The target is Recombinase zinc beta ribbon domain-containing protein.

Target sequence: MQRKCHRCDRLYTPTDHNTWCPDCVAGKPVVPRKTAKQVAKENRKRMEQAYKYARYCVQCGKRFYTNKANKMICGEWECEEKQQKQLLQARRTKERTLRGM

Starting minibinder sequence: SPDLSPEVRALVRRIIDLQIQARNETSQDRKDELAVEIYNLAMEVFARIPAGSTVRNMLATAISPAFEDIDDEHPSNENIEIIRFLIQ

Structure prediction before any mutation:
């Protein structure tokens, strides 16, 4: 049966009537929970250290990371499908215009 | 397209020149340097064209590699011709 520590809010298994977990009883420092902003900042730092290039997708504007110098579009399925569809449209438009000349 | 400013057209022509130069490079390090410059110019171009416009979307598609194998590959001659058509 688990109890919530009154000092740090962590769950622990009580062995007596003490309202503090064993770590808090021992005087160990309470480690604060990371905020979503702190987690996001740490994730960005980790990604920037792991990859050569930090970029924004030219199709969707999403932040992405890559080791490939010529990668300009994120790997999301929607962006790749949109790119193929738009390239076909552009090709057809060019062909139509040139034939009308 | 008549919707593009002279400044945007000049930036896109510079992108085309760099794409051709990168295709002719034999050094992967030099190809990578050119690819970085092309990306930076592309971002300048797209900042100057309204988001969601048809011409912006077609330029983004033609400038960027469209293949699963994109290591050091740059746009084909067909893609370059599409880019030239879009900015004429």
């Amino acid at each position: 049966m688990q109890r919530k520590c009154h000092r740090c809010d962590r769950l622990y298994t009580p062995t007596d009537h003490n309202t503090w977990c064993p770590d808090c009883v021992a005087g160990k420092p309470v480690v604060p929970r990371k905020t979503a902003k702190q987690v996001a900042k740490e994730n960005r730092k980790r990604m920037e250290q792991a990859y050569k290039y930090a970029r924004y997708c030219v199709q969707c504007g999403k932040r992405f990371y890559t080791n490939k110098a010529n990668k300009m579009i994120c790997g999301e399925w929607e962006c790749e499908e949109k790119q193929q569809k738009q390239l076909l449209q552009a090709r057809r438009t060019k062909e139509r215009t040139l034939r009308g000349m | 397209s008549p919707d593009l400013s002279p400044e945007v057209r000049a930036l896109v022509r510079r992108i085309i020149d760099l794409q051709i130069q990168a295709r002719n490079e034999t050094s992967q390090d030099r190809k990578d340097e050119l690819a970085v410059e092309i990306y930076n110019l592309a971002m300048e171009v797209f900042a100057r064209i309204p988001a969601g416009s048809t011409v912006r979307n077609m330029l983004a598609t033609a400038i960027s590699p469209a293949f699963e194998d994109i290591d050091d590959e740059h746009p084909s001659n067909e893609n370059i011709e599409i880019i030239r058509f879009l900015i004429q």

All structures and binding effects described here are computed predictions, not measurements.

Problem: Binder Tyr39, in helix 2, lies against target Arg55 and Met72 and hydrogen-bonds to the backbone of target Tyr56. Does p.Tyr39Gln make the association less stable?

Solution: Yes, it is predicted to be far less stable, and no reliable binding arrangement emerges. Glutamine probably cannot replace the ring's broad surface and reach. The starting design remains the template, the best design so far.

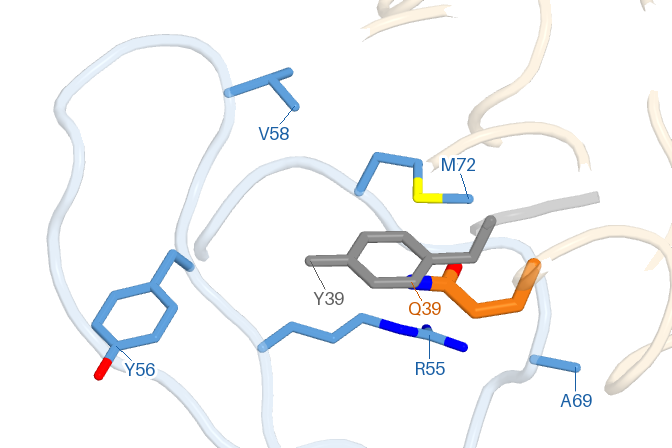
Binder p.Tyr39Gln, old side chain gray and new orange, with target Arg55, Tyr56 and Met72 in blue. Throughout, dashed lines are the polar contacts of just the one model drawn; a bond that most other predictions lack is treated as absent in the text.

Problem: Binder Ser64, in helix 3, touches target Ile73. How would a variant carrying p.Ser64Ala fare?

Solution: Likely on par with the template, which is kept. Alanine adds contact with target Met72 and a backbone hydrogen bond to target Gln83, without evident benefit. The serine hydroxyl seems dispensable.

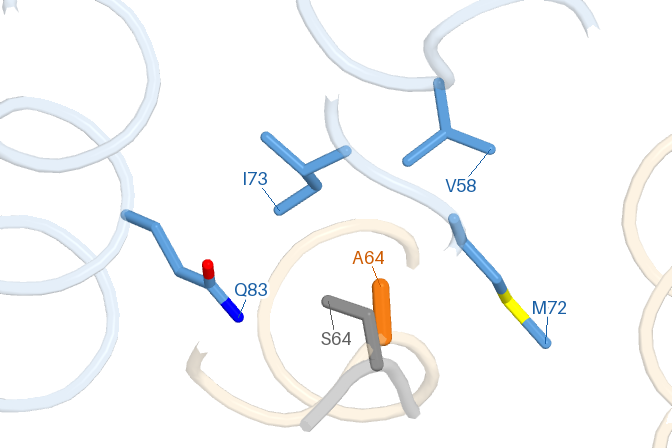
Binder p.Ser64Ala with target Met72, Ile73 and Gln83.

Problem: Binder Glu81, in helix 4, forms a salt bridge with target Lys94. Does p.Glu81Asp improve binding?

Solution: No, predicted binding stays about the same, and the template stands. The shorter aspartate only grazes that lysine, and binder Glu73 loses its backbone hydrogen bond to target Asn70, suggesting that neither interaction contributes much.

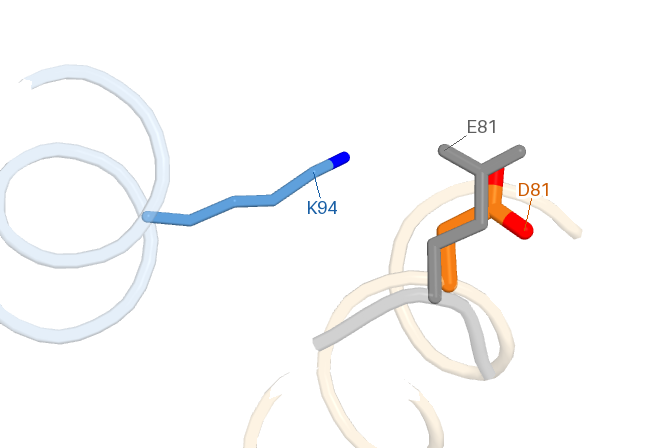
Binder p.Glu81Asp with target Lys94.

Problem: Binder Thr61, in helix 3, hydrogen-bonds to target Gln59 and Gln86 and rests against target Gln83, Gln86 and Leu87. How does p.Thr61Asn change binding?

Solution: It boosts predicted binding, and this variant becomes the template. Asparagine keeps the packing and the bond to Gln59, but not the bond to Gln86. Its backbone now bonds to Gln83, while that of binder Pro65 no longer does. Removing threonine's branch next to the backbone may ease the fit.

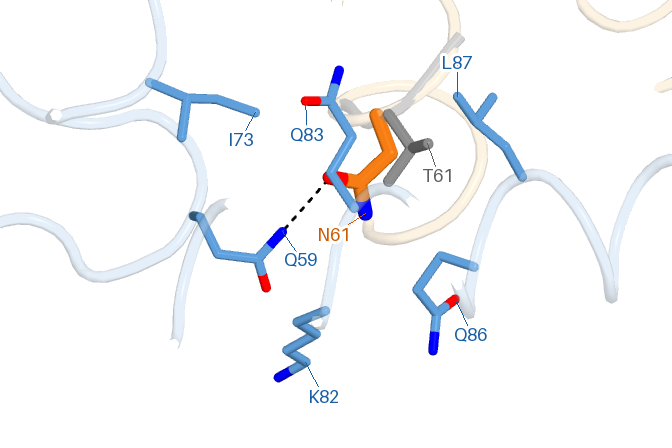
Binder p.Thr61Asn with target Gln59, Gln83, Gln86 and Leu87.

Problem: Binder Asn57, in helix 3, brushes target Gln86, while binder Glu81 now just reaches target Lys94. Should p.Asn57Met/p.Glu81Arg be carried forward?

Solution: No, the pair is predicted to undermine binding severely. Met57 leans on target Gln86, but Arg81 finds no lasting partner. Binder Asn61 loses its backbone bond to target Gln83, and binder Ile70 its hold on target Asn70. Repulsion between the arginine and target Lys94 may contribute, though neither substitution is tested alone.

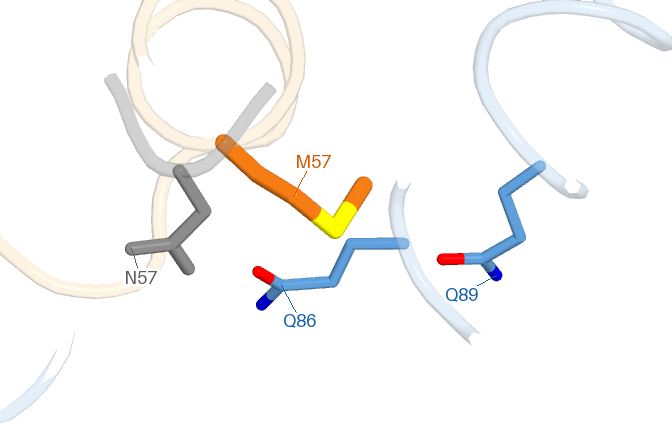
Binder p.Asn57Met with target Gln86 and Gln89.

Problem: Binder Phe67, in helix 3, contacts target Glu80, and binder Ile82, in helix 4, contacts target Arg91. Is the p.Phe67Lys/p.Ile82Met variant a poorer binder than the template?

Solution: Yes, far poorer in the prediction, and it is dropped. The complex cannot be modelled with confidence. Replacing a hydrophobic ring with a charge could be costly, but the methionine may share the blame.

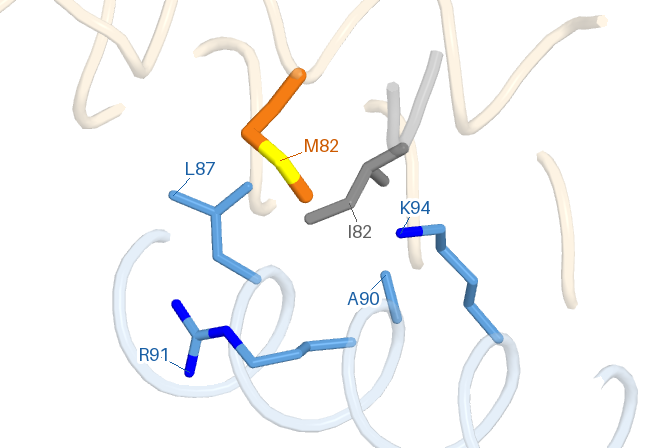
Binder p.Ile82Met, overlaid on the template's pose, with target Leu87, Ala90, Arg91 and Lys94.

Problem: Binder Ala42, in helix 2, lightly touches target Met72. Does p.Ala42His destabilize the association?

Solution: Yes, the computed association is much less stable, so alanine stays. No convincing placement on the target is found, perhaps because an imidazole ring needs more room than this site offers.

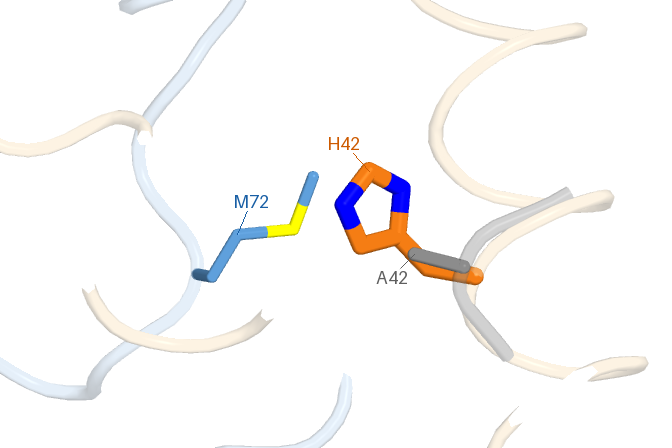
Binder p.Ala42His with target Met72.

Problem: In the Asn61 template, binder Tyr39 still meets target Arg55, Met72 and the Tyr56 backbone. How would p.Tyr39Gln fare here?

Solution: Likely far worse than the template, which keeps its tyrosine. Again no dependable complex emerges, suggesting that the ring and its hydroxyl anchor the binder in both backgrounds.

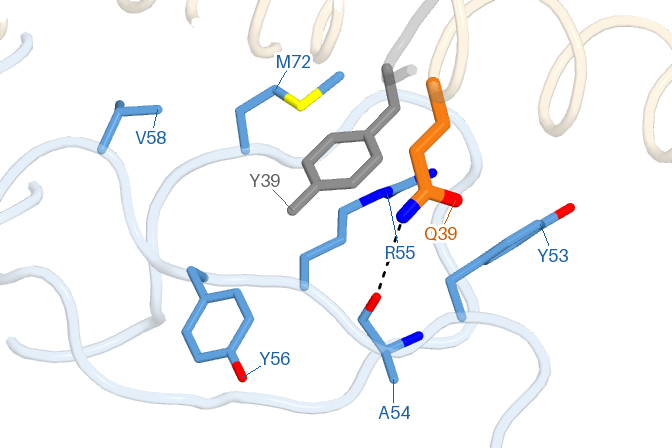
Binder p.Tyr39Gln with target Tyr53, Arg55, Tyr56 and Met72.

Problem: Binder Phe67 sits against target Glu80. Does p.Phe67Tyr strengthen binding?

Solution: No, modelled binding is about the same, and the template is unchanged. Tyrosine preserves the ring and its contact, while the added hydroxyl apparently offers little.

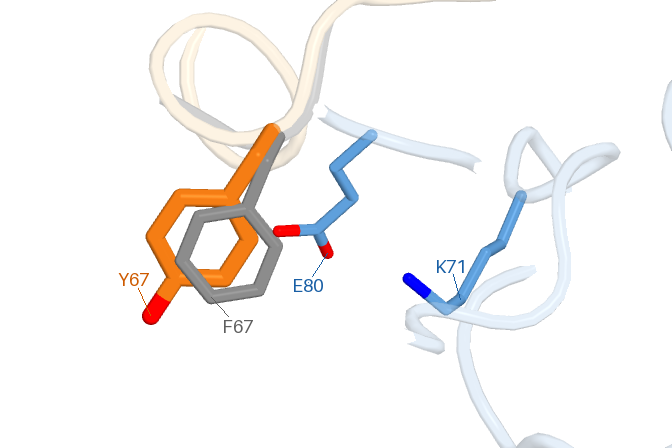
Binder p.Phe67Tyr with target Lys71 and Glu80.

Problem: Binder Asn61 hydrogen-bonds to target Gln59, binder Ser64 touches target Ile73, and both backbones bond to target Gln83. What does p.Asn61Ala/p.Ser64Ala do to binding?

Solution: It raises predicted binding, and both substitutions enter the template. Ala61 gives up the Gln59 bond but stays against target Gln83, Gln86 and Leu87, while Ala64 adds target Met72. Binder Ala60 and Phe67 lose touch with target Val58 and Glu80, respectively. Small, helix-favoring alanines may seat helix 3 better. The earlier neutral result for p.Ser64Ala points toward position 61, although it comes from a different template.

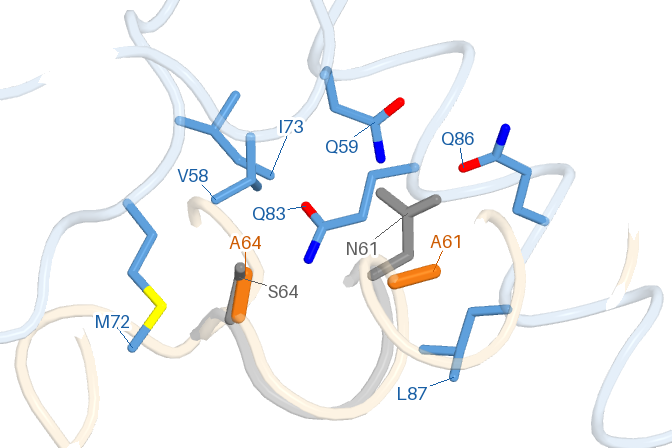
Binder p.Asn61Ala/p.Ser64Ala with target Met72, Ile73, Gln83 and Leu87.

Problem: Binder Met58, in helix 3, lies along target Gln89 and Ala90. Is p.Met58Arg worth including?

Solution: It is optional: predicted binding seems unaffected, and methionine stays. Arginine keeps those contacts and hydrogen-bonds to target Thr93, and the contacts with target Val58 and Glu80 return. These additions do not explain the flat result.

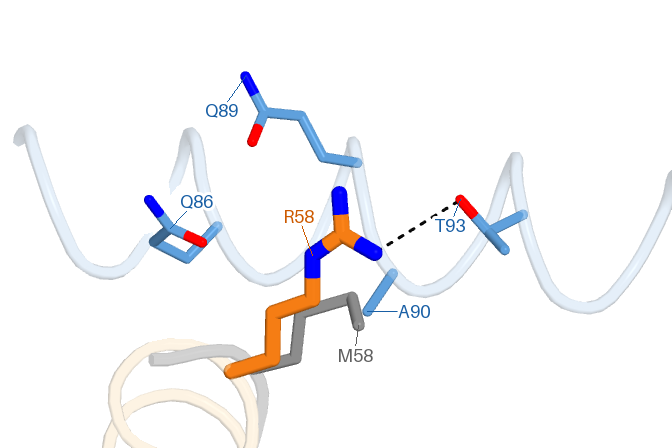
Binder p.Met58Arg with target Gln89, Ala90 and Thr93.

Problem: Binder Pro65, in helix 3, touches target Asn70. Is the p.Pro65Gln variant a poorer binder?

Solution: No, it is predicted to be a better one and becomes the template. Glutamine hydrogen-bonds to target Gln83 and Gln84 and rests on target Leu87. Binder Ala42 settles against target Met72, and binder Glu68 gains a salt bridge with target Lys71. Proline lacks the amide hydrogen a helix uses, so relieved strain may help alongside the new contacts.

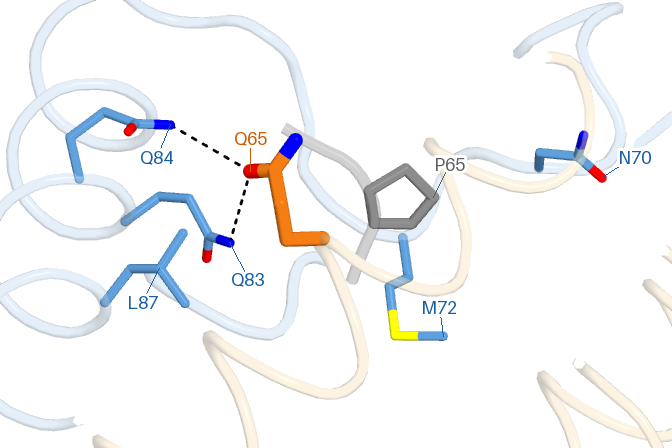
Binder p.Pro65Gln with target Asn70, Gln83, Gln84 and Leu87.

Problem: Binder Asp32, in helix 2, contacts target Ala69. Does p.Asp32Asn make the complex less stable?

Solution: No, computed stability is about the same, and aspartate is retained. The similarly shaped asparagine makes the same contact, so charge seems unimportant here.

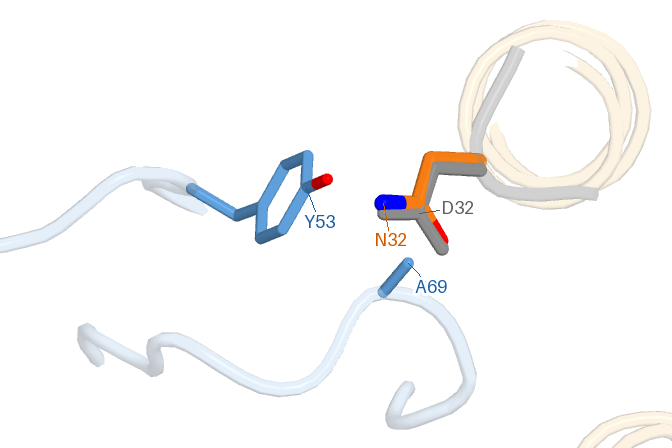
Binder p.Asp32Asn with target Tyr53 and Ala69.

Problem: Binder Ala61 nestles against target Gln86 and Leu87, its backbone bonded to target Gln83. How would the binder fare with p.Ala61Phe?

Solution: Likely worse than the template, which keeps alanine. The ring reaches further, to target Gln59, Ile73 and Lys82, but binder Gln65 loses its bond to target Gln84 and binder Glu68 its packing against target Lys71. The bulk may shift helix 3 from its preferred seat.

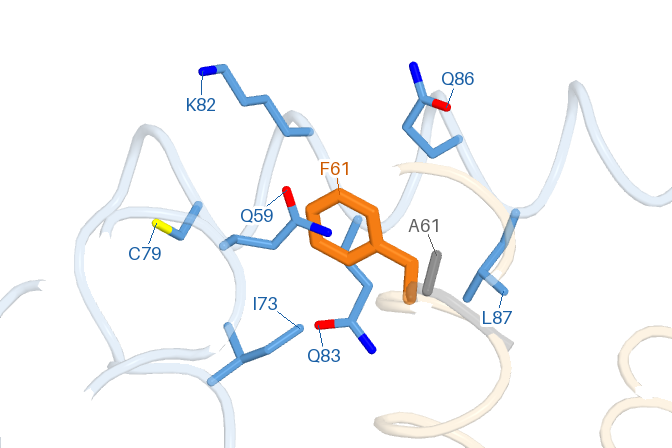
Binder p.Ala61Phe with target Gln59, Ile73, Lys82 and Gln86.

Problem: Binder Pro2, in the N-terminal loop, has no persistent contact with the target. Does p.Pro2Gly improve binding?

Solution: No, predicted binding is essentially unchanged, and the template stands. Glycine also stays clear of the target, so its flexibility probably matters little.

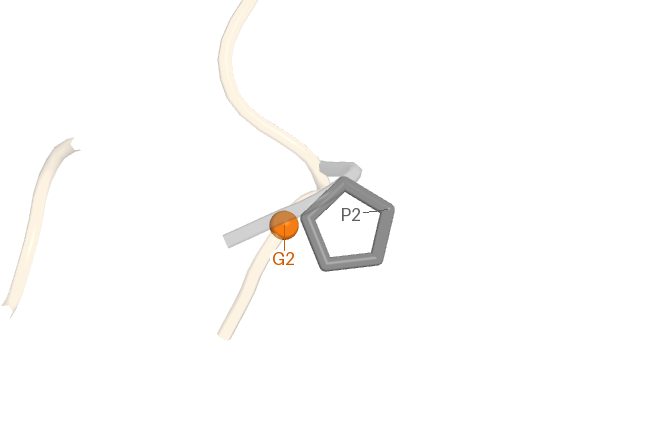
Binder p.Pro2Gly, with no target residue near enough to show.

Problem: Binder Leu34, in helix 2, lies off the interface, while binder Phe67 now spans target Ala69, Asn70, Lys71 and Met72. How does p.Leu34Ile/p.Phe67Leu affect binding?

Solution: It leaves predicted binding much as it is and is not adopted. Ile34 remains out of contact, and Leu67 keeps target Asn70 and Met72. Binder Phe46 replaces Ala42 against that methionine, and the bond to target Gln84 disappears. Hydrophobic repacking may offset the losses.

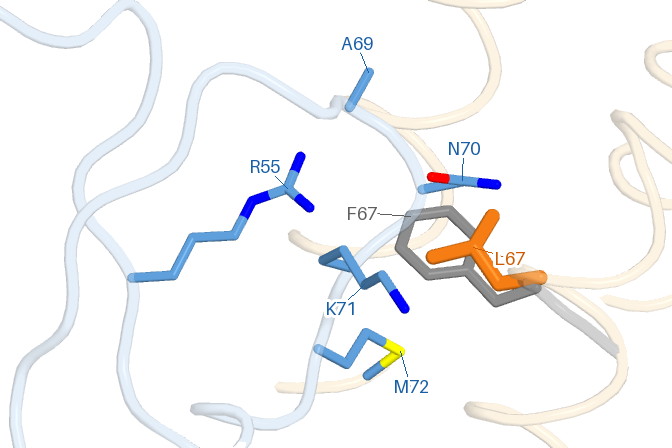
Binder p.Phe67Leu with target Ala69, Asn70, Lys71 and Met72.

Problem: Binder Tyr39 engages target Arg55, Met72 and the Tyr56 backbone, and binder Ala64 touches target Met72 and Ile73. Should p.Tyr39Trp/p.Ala64Arg join the template?

Solution: No, it is expected to weaken binding greatly. Tryptophan keeps the packing but loses the hydrogen bond. Arginine adds target Val58, Gln59 and a bond to Gln83, while binder Ile63 leaves target Met72. Crowding or the missing bond could be responsible, and the two substitutions cannot be judged separately.

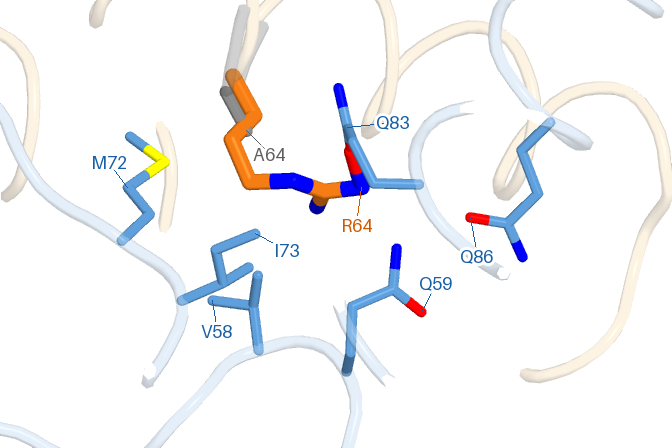
Binder p.Ala64Arg with target Val58, Gln59, Met72 and Gln83.

The best design overall carries p.Thr61Ala/p.Ser64Ala/p.Pro65Gln. Its interface is confidently modelled, and it is predicted to bind far better than the start.

Its sequence: SPDLSPEVRALVRRIIDLQIQARNETSQDRKDELAVEIYNLAMEVFARIPAGSTVRNMLAAAIAQAFEDIDDEHPSNENIEIIRFLIQ

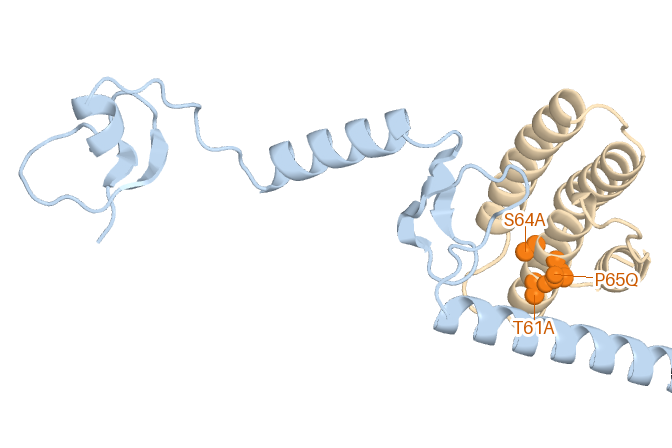
The whole complex, target pale blue and binder pale orange, with side chains that differ from the start as orange spheres.

The predictions favor a binder that fits closely around target Met72 and the neighboring helix. On binder helix 2, that means tyrosine at 39, for packing and a bond to the target backbone, and a small residue at 42. On helix 3, they favor alanines at 61 and 64, glutamine at 65 facing target Gln83 and Gln84, and an aromatic or leucine side chain at 67. Binder Glu78, Ile82 and Phe85 extend the interface along the target helix, though their individual worth is untested.

The predictions argue against glutamine at binder position 39, bulk at 42 or 61, and the pairs Met57/Arg81, Lys67/Met82 and Trp39/Arg64. Binder positions 2, 32 and 58 tolerate the substitutions tried, and extra contacts alone do not ensure stronger predicted binding.